Target, an SCP2 domain-containing protein from unclassified Spirochaetota (possibly one domain of it): MKFKLLLYILGRKLIKKANSDAEFKKKVSEKNCVVQIKTADNKKGRYYTFSNGTVTSTGGIAQNPAVSLVWKDAKTAFDAMKSGKTMEALQNGSLKLEGDGATALWFAGIAKEAK

Starting design, an 82-residue minibinder: DEEEEDEDEEEEMDEEEIKKIKKGMDKSLNAAFEFLEQARRRRGGGGSDEDEEAETQLILLQVLLAMFEALRDALDELLEDE

This is the structural model for those sequences.
Amino acid sequence: MKFKLLLYILGRKLIKKANSDAEFKKKVSEKNCVVQIKTADNKKGRYYTFSNGTVTSTGGIAQNPAVSLVWKDAKTAFDAMKSGKTMEALQNGSLKLEGDGATALWFAGIAKEAK
Amino acid sequence: DEEEEDEDEEEEMDEEEIKKIKKGMDKSLNAAFEFLEQARRRRGGGGSDEDEEAETQLILLQVLLAMFEALRDALDELLEDE
Repeated sequence: MKFKLLLYILGRKLIKKANSDAEFKKKVSEKNCVVQIKTADNKKGRYYTFSNGTVTSTGGIAQNPAVSLVWKDAKTAFDAMKSGKTMEALQNGSLKLEGDGATALWFAGIAKEAK
Repeated sequence: DEEEEDEDEEEEMDEEEIKKIKKGMDKSLNAAFEFLEQARRRRGGGGSDEDEEAETQLILLQVLLAMFEALRDALDELLEDE
């Protein structure tokens, strides 16, 4: 439940930054791709679309994202974020990467620049 | 049914829950920093190298760290509007 809210808040931060900071918008325009964060059963997720410097955030599951961060389930994701046990989630396979790792790293750079 | 939609659920978090989430994100950042520092100190030599799973884990960690910094900043902005 709160998992989807956190993903929404992240999207709002990225969109606000892209609309207010020309340097950030220029960096976002470097790629046209879809980055997804979802649960393994495909029932909960959100994806972020980067197109020509524009960022959009959409609830649900994208069919052809460039990369997905896949959590075992929404409770596991939210509990890990709240408790700080994200290293455990990586080590026991509760969070996995599917798709293009280079795009994931680009997304990390964009998120880092959003402050 | 195993499928439930909480469409009428409130989309807001109170200050106490936001503080807990920020604290959890701080723990994750500190743990990740220590893990990355250990990885940098380890030599790749010694006859063993290449582990694609380890590289994928580092990518995931970097993405999580970046997301958490952005989320923490966004959550601070929400608190300022109050």

The site was a mostly helical, hydrophobic surface of the target, including L5, I9, L10, M81, M87, L90, L105 and F107, with L69, L95 and L97 contributed by strands. Target lysines such as K2, K13, K16 and K82 added positive charge, and a short loop turned at G84.

The starting binder had three helices. Helix 3 supplied most of the hydrophobic packing, helix 2 ran past the target's G84 loop, and the acidic helix 1 made little contact. Nothing here was measured: both structures and outcomes came from a prediction model. Each step made one or more swaps in the parent, the best binder up to that point.

## Step 1: L60A/M67V/E69G

L60A/M67V/E69G, all in helix 3, left computed binding about where it was. L60 had touched target L90, L95, K96 and L97, whereas alanine reached only L97. V67 kept target L10 and F107 but lost I37, and position 69 hardly met the target in either form. New packing elsewhere, including binder M25 against target M81, may have offset the losses. The parent stayed.

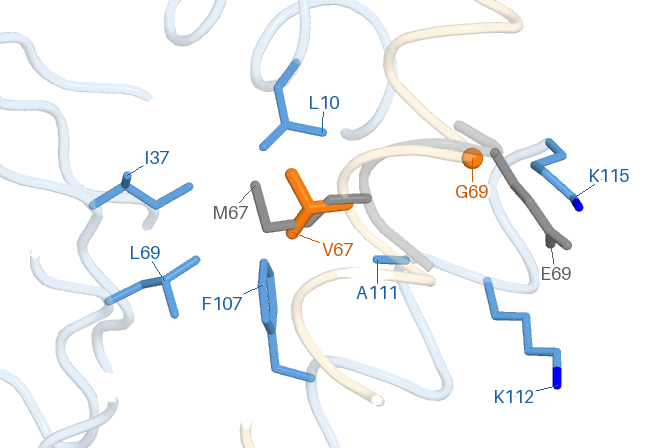
M67V and E69G near target L10, I37, F107 and K115, with old side chains in gray, new ones in orange and target residues in blue. Each close-up shows one of several predicted models, with close polar atoms joined by dashes; the description keeps to bonds found in a majority of the models.

## Step 2: E3P/D6F/S28N

E3P/D6F/S28N gave a better predicted binder and became the parent. In helix 1, D6 had lacked a steady partner, while F6 lay against target K4, L5 and Y8. P3 only grazed the target.

In helix 2, S28 had hydrogen-bonded to target T86 and the G84 backbone. N28 kept the T86 bond and engaged the backbone of target A80, M81, K85 and T86. An amide can both donate and accept hydrogen bonds, which suits exposed backbone. Either F6 or N28 could explain the gain.

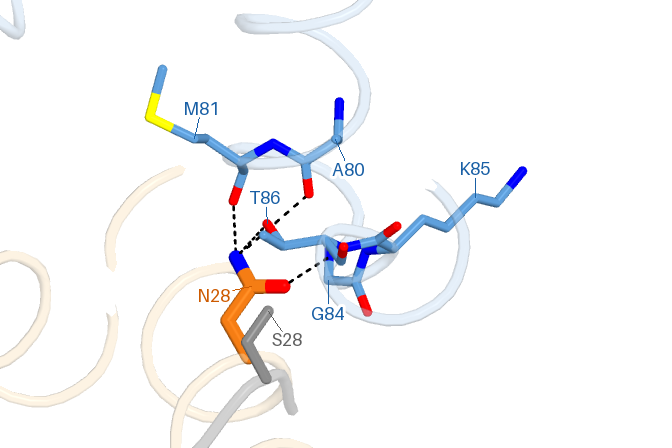
S28N beside target A80, M81, G84, K85 and T86.

## Step 3: E2T/L61D/M67V

Computed binding fell sharply with E2T/L61D/M67V, and the swaps were dropped. The model could not place the binder reliably, leaving only the old contacts as clues. E2 had no steady partner, and M67V had been tolerated in step 1. Suspicion therefore fell on L61D, which put a charge where leucine had rested against hydrophobic target M87 and L90.

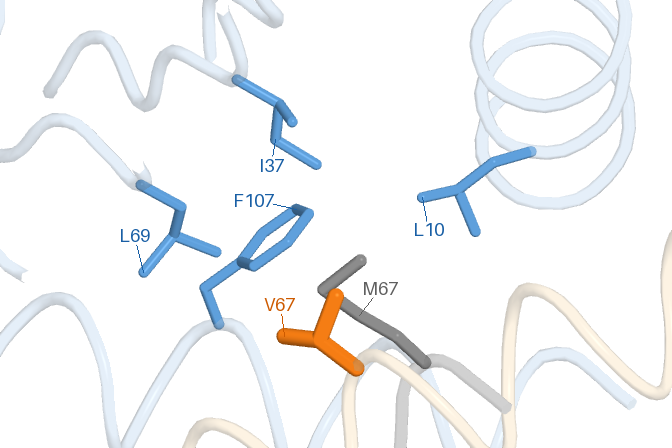
M67V with target L10, I37, L69 and F107.

## Step 4: F35Y

F35Y, in helix 2, was computed to be about neutral and was not kept. Both rings lay against target M87 and Q91. The tyrosine hydroxyl added a hydrogen bond to Q91, but such bonds often gain little when water can serve the same partners.

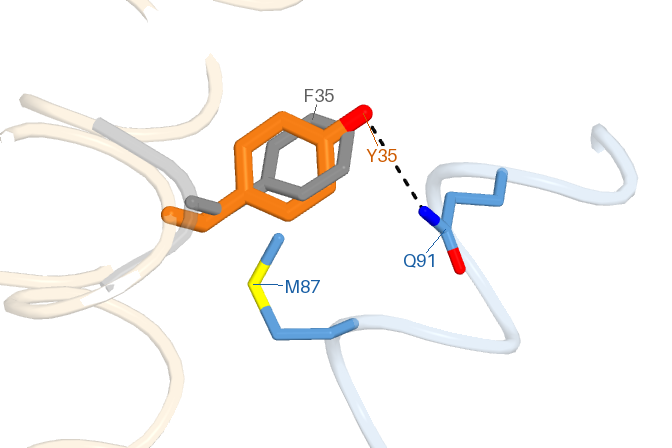
F35Y next to target M87 and Q91.

## Step 5: F35M/L60Y/A74Y

With F35M/L60Y/A74Y, the design was far less likely to bind, by the model, and was set aside. No dependable complex emerged. In the parent, L60 sat among target L69, L90, L95, K96 and L97, and the small A74 lay against target K13, so tyrosine may have crowded either spot. Losing the F35 ring beside target M87 could also have contributed.

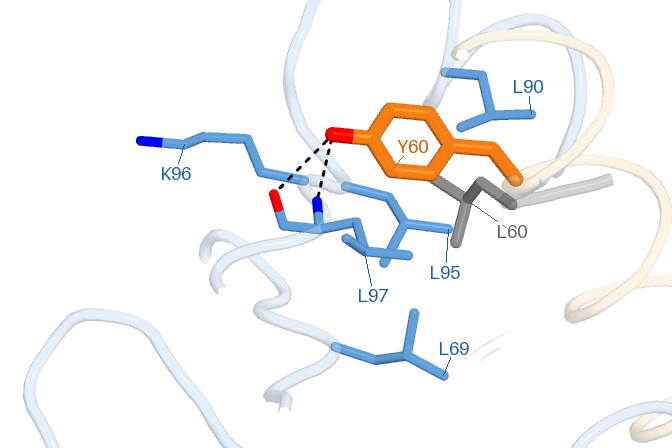
L60Y among target L69, L90, L95, K96 and L97.

## Step 6: E2S/N28D/F68D

E2S/N28D/F68D made a poorer predicted binder, so the parent stood. D28 kept hydrogen bonds to target K85 and T86 but lost those to the A80 and M81 backbone, consistent with aspartate lacking the amide's donor. In helix 3, F68 had covered target M81 and T86, while D68 made no lasting contact. S2 merely brushed target Y8, making positions 28 and 68 the likelier causes.

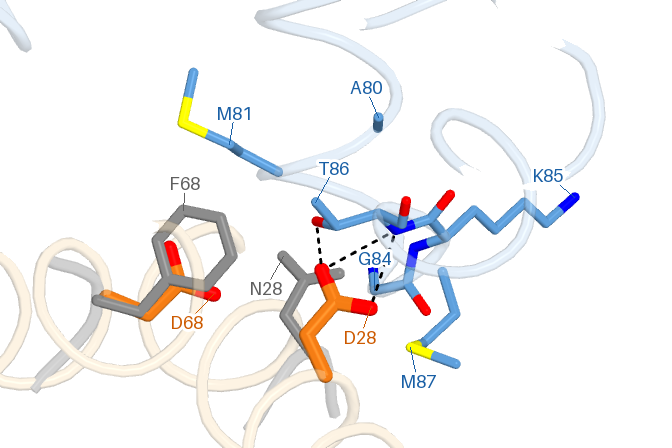
N28D and F68D with target A80, M81, K85 and T86.

## Step 7: A32L/M67V/E69G

Computed binding went up with A32L/M67V/E69G, and all three swaps were carried forward. L32, in helix 2, met target M87 as alanine had, but offered more hydrophobic surface. V67 retained only target F107 from the methionine's contacts, and G69 remained marginal. The same helix 3 pair had brought no gain in step 1, which hinted at L32, but that step had a different parent and included L60A, so the credit remained uncertain.

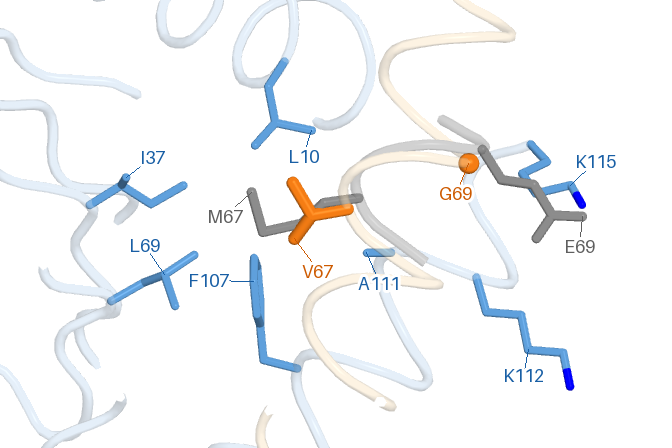
M67V and E69G near target L10, F107, K112 and K115.

## Step 8: E10I/M13L/F35Y

E10I/M13L/F35Y was about as likely to bind as the parent, by the model, and was not adopted. E10 in helix 1 had no steady contact, whereas I10 reached target L5, Y8 and I9. In the following loop, L13 kept target L5 but lost K2, while Y35 stayed on target M87. The added packing brought no net benefit in this combination.

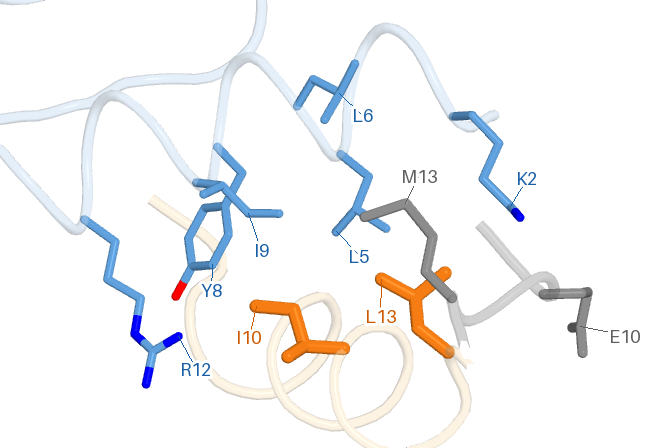
E10I and M13L beside target K2, L5, Y8 and I9.

## Step 9: F35Y

On its own in the current parent, F35Y again left computed binding essentially unchanged. Tyrosine touched target M87 just as phenylalanine did, this time without a hydrogen bond to Q91. The hydroxyl appeared dispensable, and F35 stayed.

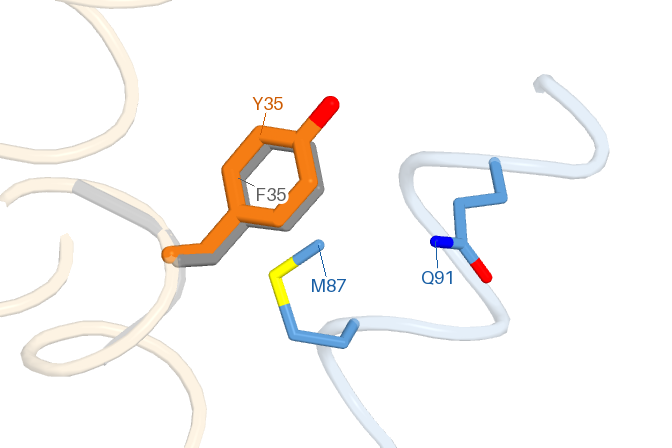
F35Y alongside target M87 and Q91.

## Step 10: E17R/L60R/L61Y

E17R/L60R/L61Y was computed to be strongly unfavorable and was discarded. The binder's position became uncertain, but the parent's contacts suggested reasons. E17 in helix 2 had formed salt bridges with target K2 and K82, which arginine would tend to repel. L60R brought a charge to target L90 and L97, and L61Y added bulk beside L90. Any of these could have disrupted the interface.

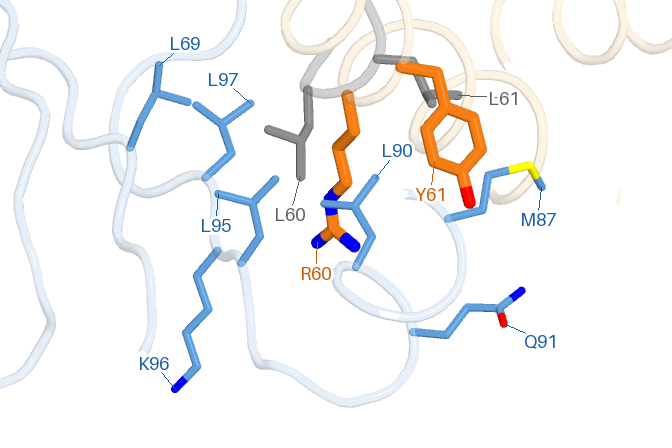
L60R and L61Y near target M87, L90, L95 and L97.

## Step 11: E10I

With E10I alone, the design was expected to be a stronger binder, and it became the parent. Isoleucine settled against target Y8, I9 and R12, giving helix 1 a hydrophobic contact where glutamate had held none. Nearby, binder E7 gained a hydrogen bond to target Y8, and F6 regained target K4.

Since F35Y alone was neutral, M13L may have masked this benefit in step 8. The contacts did not show how, as binder M13 lost target K2 here too.

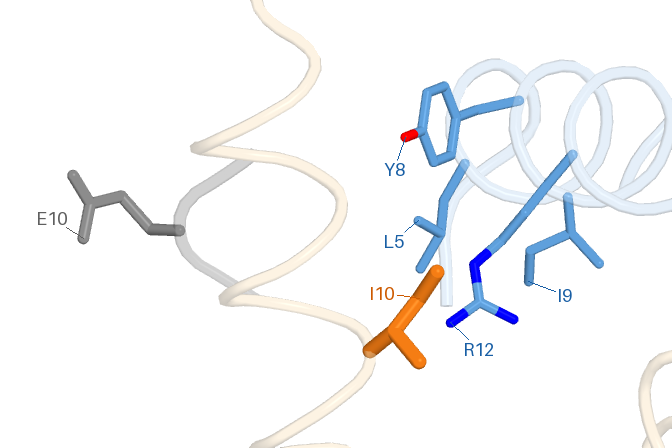
E10I with target L5, Y8, I9 and R12, the old binder laid onto the new pose.

## Step 12: N28L/Q57M/I59V

N28L/Q57M/I59V produced a much poorer predicted binder and went no further. L28 still touched target G84 and T86, but its hydrocarbon side chain could make none of asparagine's hydrogen bonds. In helix 3, M57 leaned on target L90, while the shorter V59 kept target L97 and L105 but lost G101. The missing hydrogen bonds were the most plausible cause, though N28L was not tested alone.

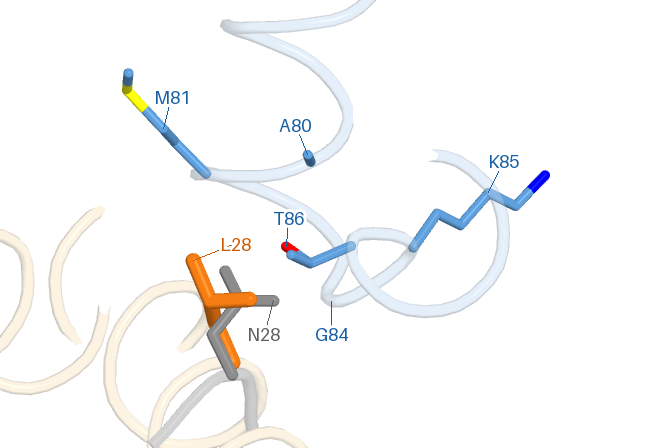
N28L beside target A80, M81, G84, K85 and T86.

## Step 13: A66G/F68Y/E82Q

A66G/F68Y/E82Q was computed to be favorable, giving a new parent. Y68 preserved the ring's packing against target M81 and T86 and added a hydrogen bond to T86. G66 gave up most of alanine's contact with target A108, A111 and K112, yet binder I59 gained target A104, and V63 gained target L69 and A108. Position 82 stayed off the interface. The new bond, a closer fit of helix 3, or both may have helped.

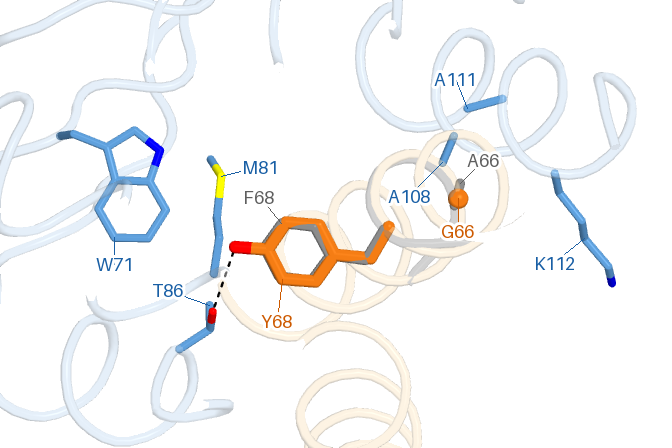
F68Y and A66G with target M81, T86, A108, A111 and K112.

## Step 14: K20S/F35Y/D73T

Computed binding barely moved with K20S/F35Y/D73T, and the parent was retained. S20 in helix 2 largely withdrew from target K82, and Y35 stayed on target M87. T73 in helix 3 still touched target K13 and K115 but lost the K13 salt bridge. Removing a positive charge near target K82 may have balanced that loss, or neither mattered much.

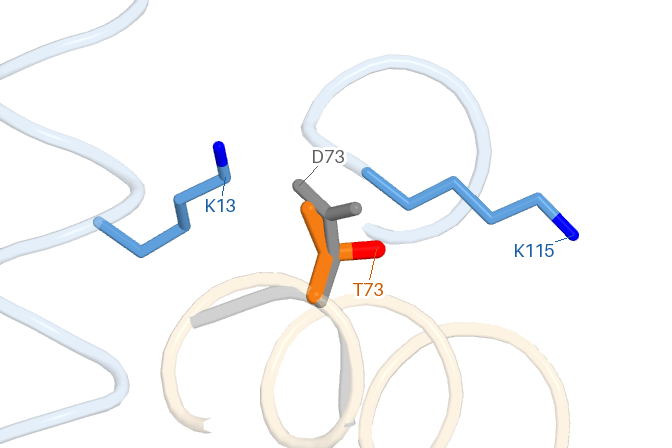
D73T near target K13 and K115.

## Step 15: Q62M

Q62M was neither a better nor a poorer predicted binder, so glutamine remained. Both side chains rested on target L105 from helix 3, and the more hydrophobic methionine found no additional partner.

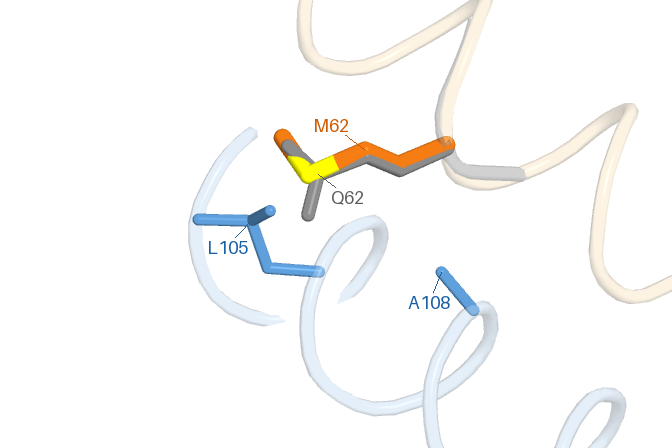
Q62M next to target L105 and A108.

## Step 16: A74S

The A74S design was expected to bind about as well as the parent and did not replace it. Alanine in helix 3 had sat against target K13, while serine only skimmed I9 and K13. That small contact apparently contributed little.

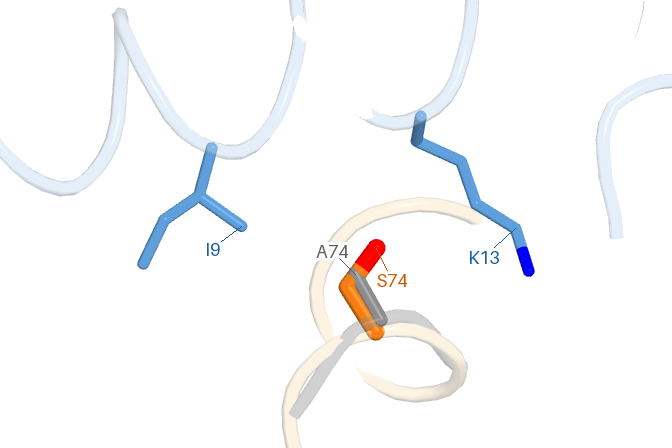
A74S beside target I9 and K13.

## Step 17: E5D/F6D/N28D

E5D/F6D/N28D sent computed binding far down, and the parent stayed. D6 lost the ring's packing against target L5 and Y8 and, like D5, only grazed K4. Binder E7 also lost its hydrogen bond to target Y8, and E2 its salt bridge to target R46. As in step 6, D28 no longer bonded to the backbone of target A80 and M81. Weakening two separate patches together may explain the size of the drop.

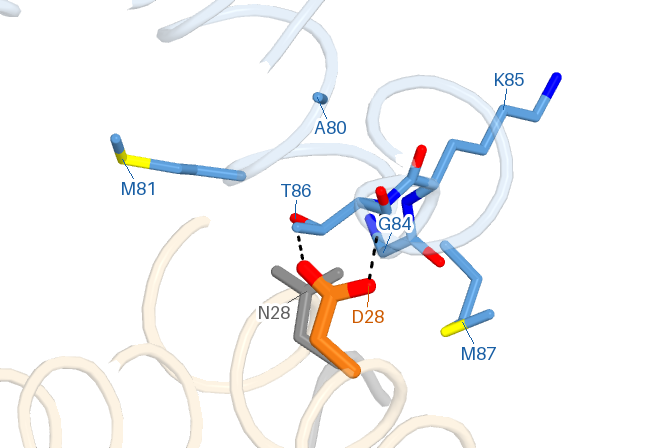
N28D with target A80, M81, G84, K85 and T86.

## The final design

The best design came from step 13: DEPEEFEDEIEEMDEEEIKKIKKGMDKNLNALFEFLEQARRRRGGGGSDEDEEAETQLILLQVLLGVYGALRDALDELLEDQ

It carried E3P/D6F/E10I/S28N/A32L/A66G/M67V/F68Y/E69G/E82Q and was a far better predicted binder than the start, with a confidently modelled interface.

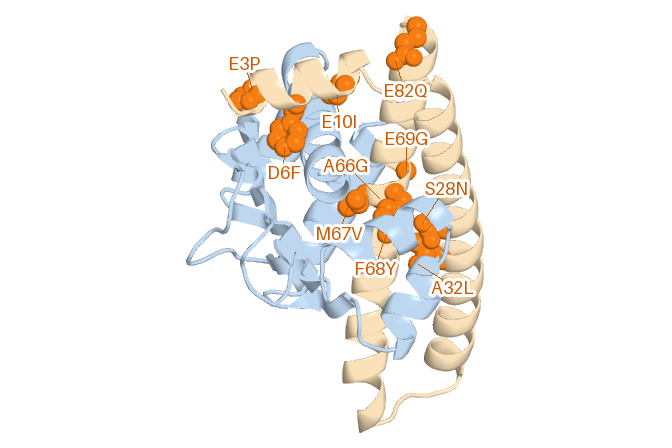
The final complex, with the target in pale blue, the binder in pale orange and side chains that differ from the start as orange spheres.

## What this target wants

The predictions favored a hydrophobic face on binder helix 3, with I59, L60, L61, V63, L64, V67 and L71 covering the target around L10, L90, L97 and F107. Position 68 suited an aromatic ring, with tyrosine also bonding to target T86. Smaller residues at 60, 66 and 67 were tolerated in some combinations.

On helix 2, the favored designs had asparagine at 28 to hydrogen-bond with the backbone around target G84, and leucine at 32 and either aromatic at 35, phenylalanine or tyrosine, against target M87. On helix 1, hydrophobic F6 and I10 covered the patch around target Y8, and E10I was the only swap to raise computed binding by itself. Acidic E17 and E77 paired with target lysines, although the D73 salt bridge appeared expendable.

The model disfavored designs with aspartate or leucine at 28, aspartate at 6 or 68, a charge or tyrosine at 60 or 61, tyrosine at 74, or arginine at 17. Each came with other swaps, so these are choices to treat with caution, with their individual costs still unknown.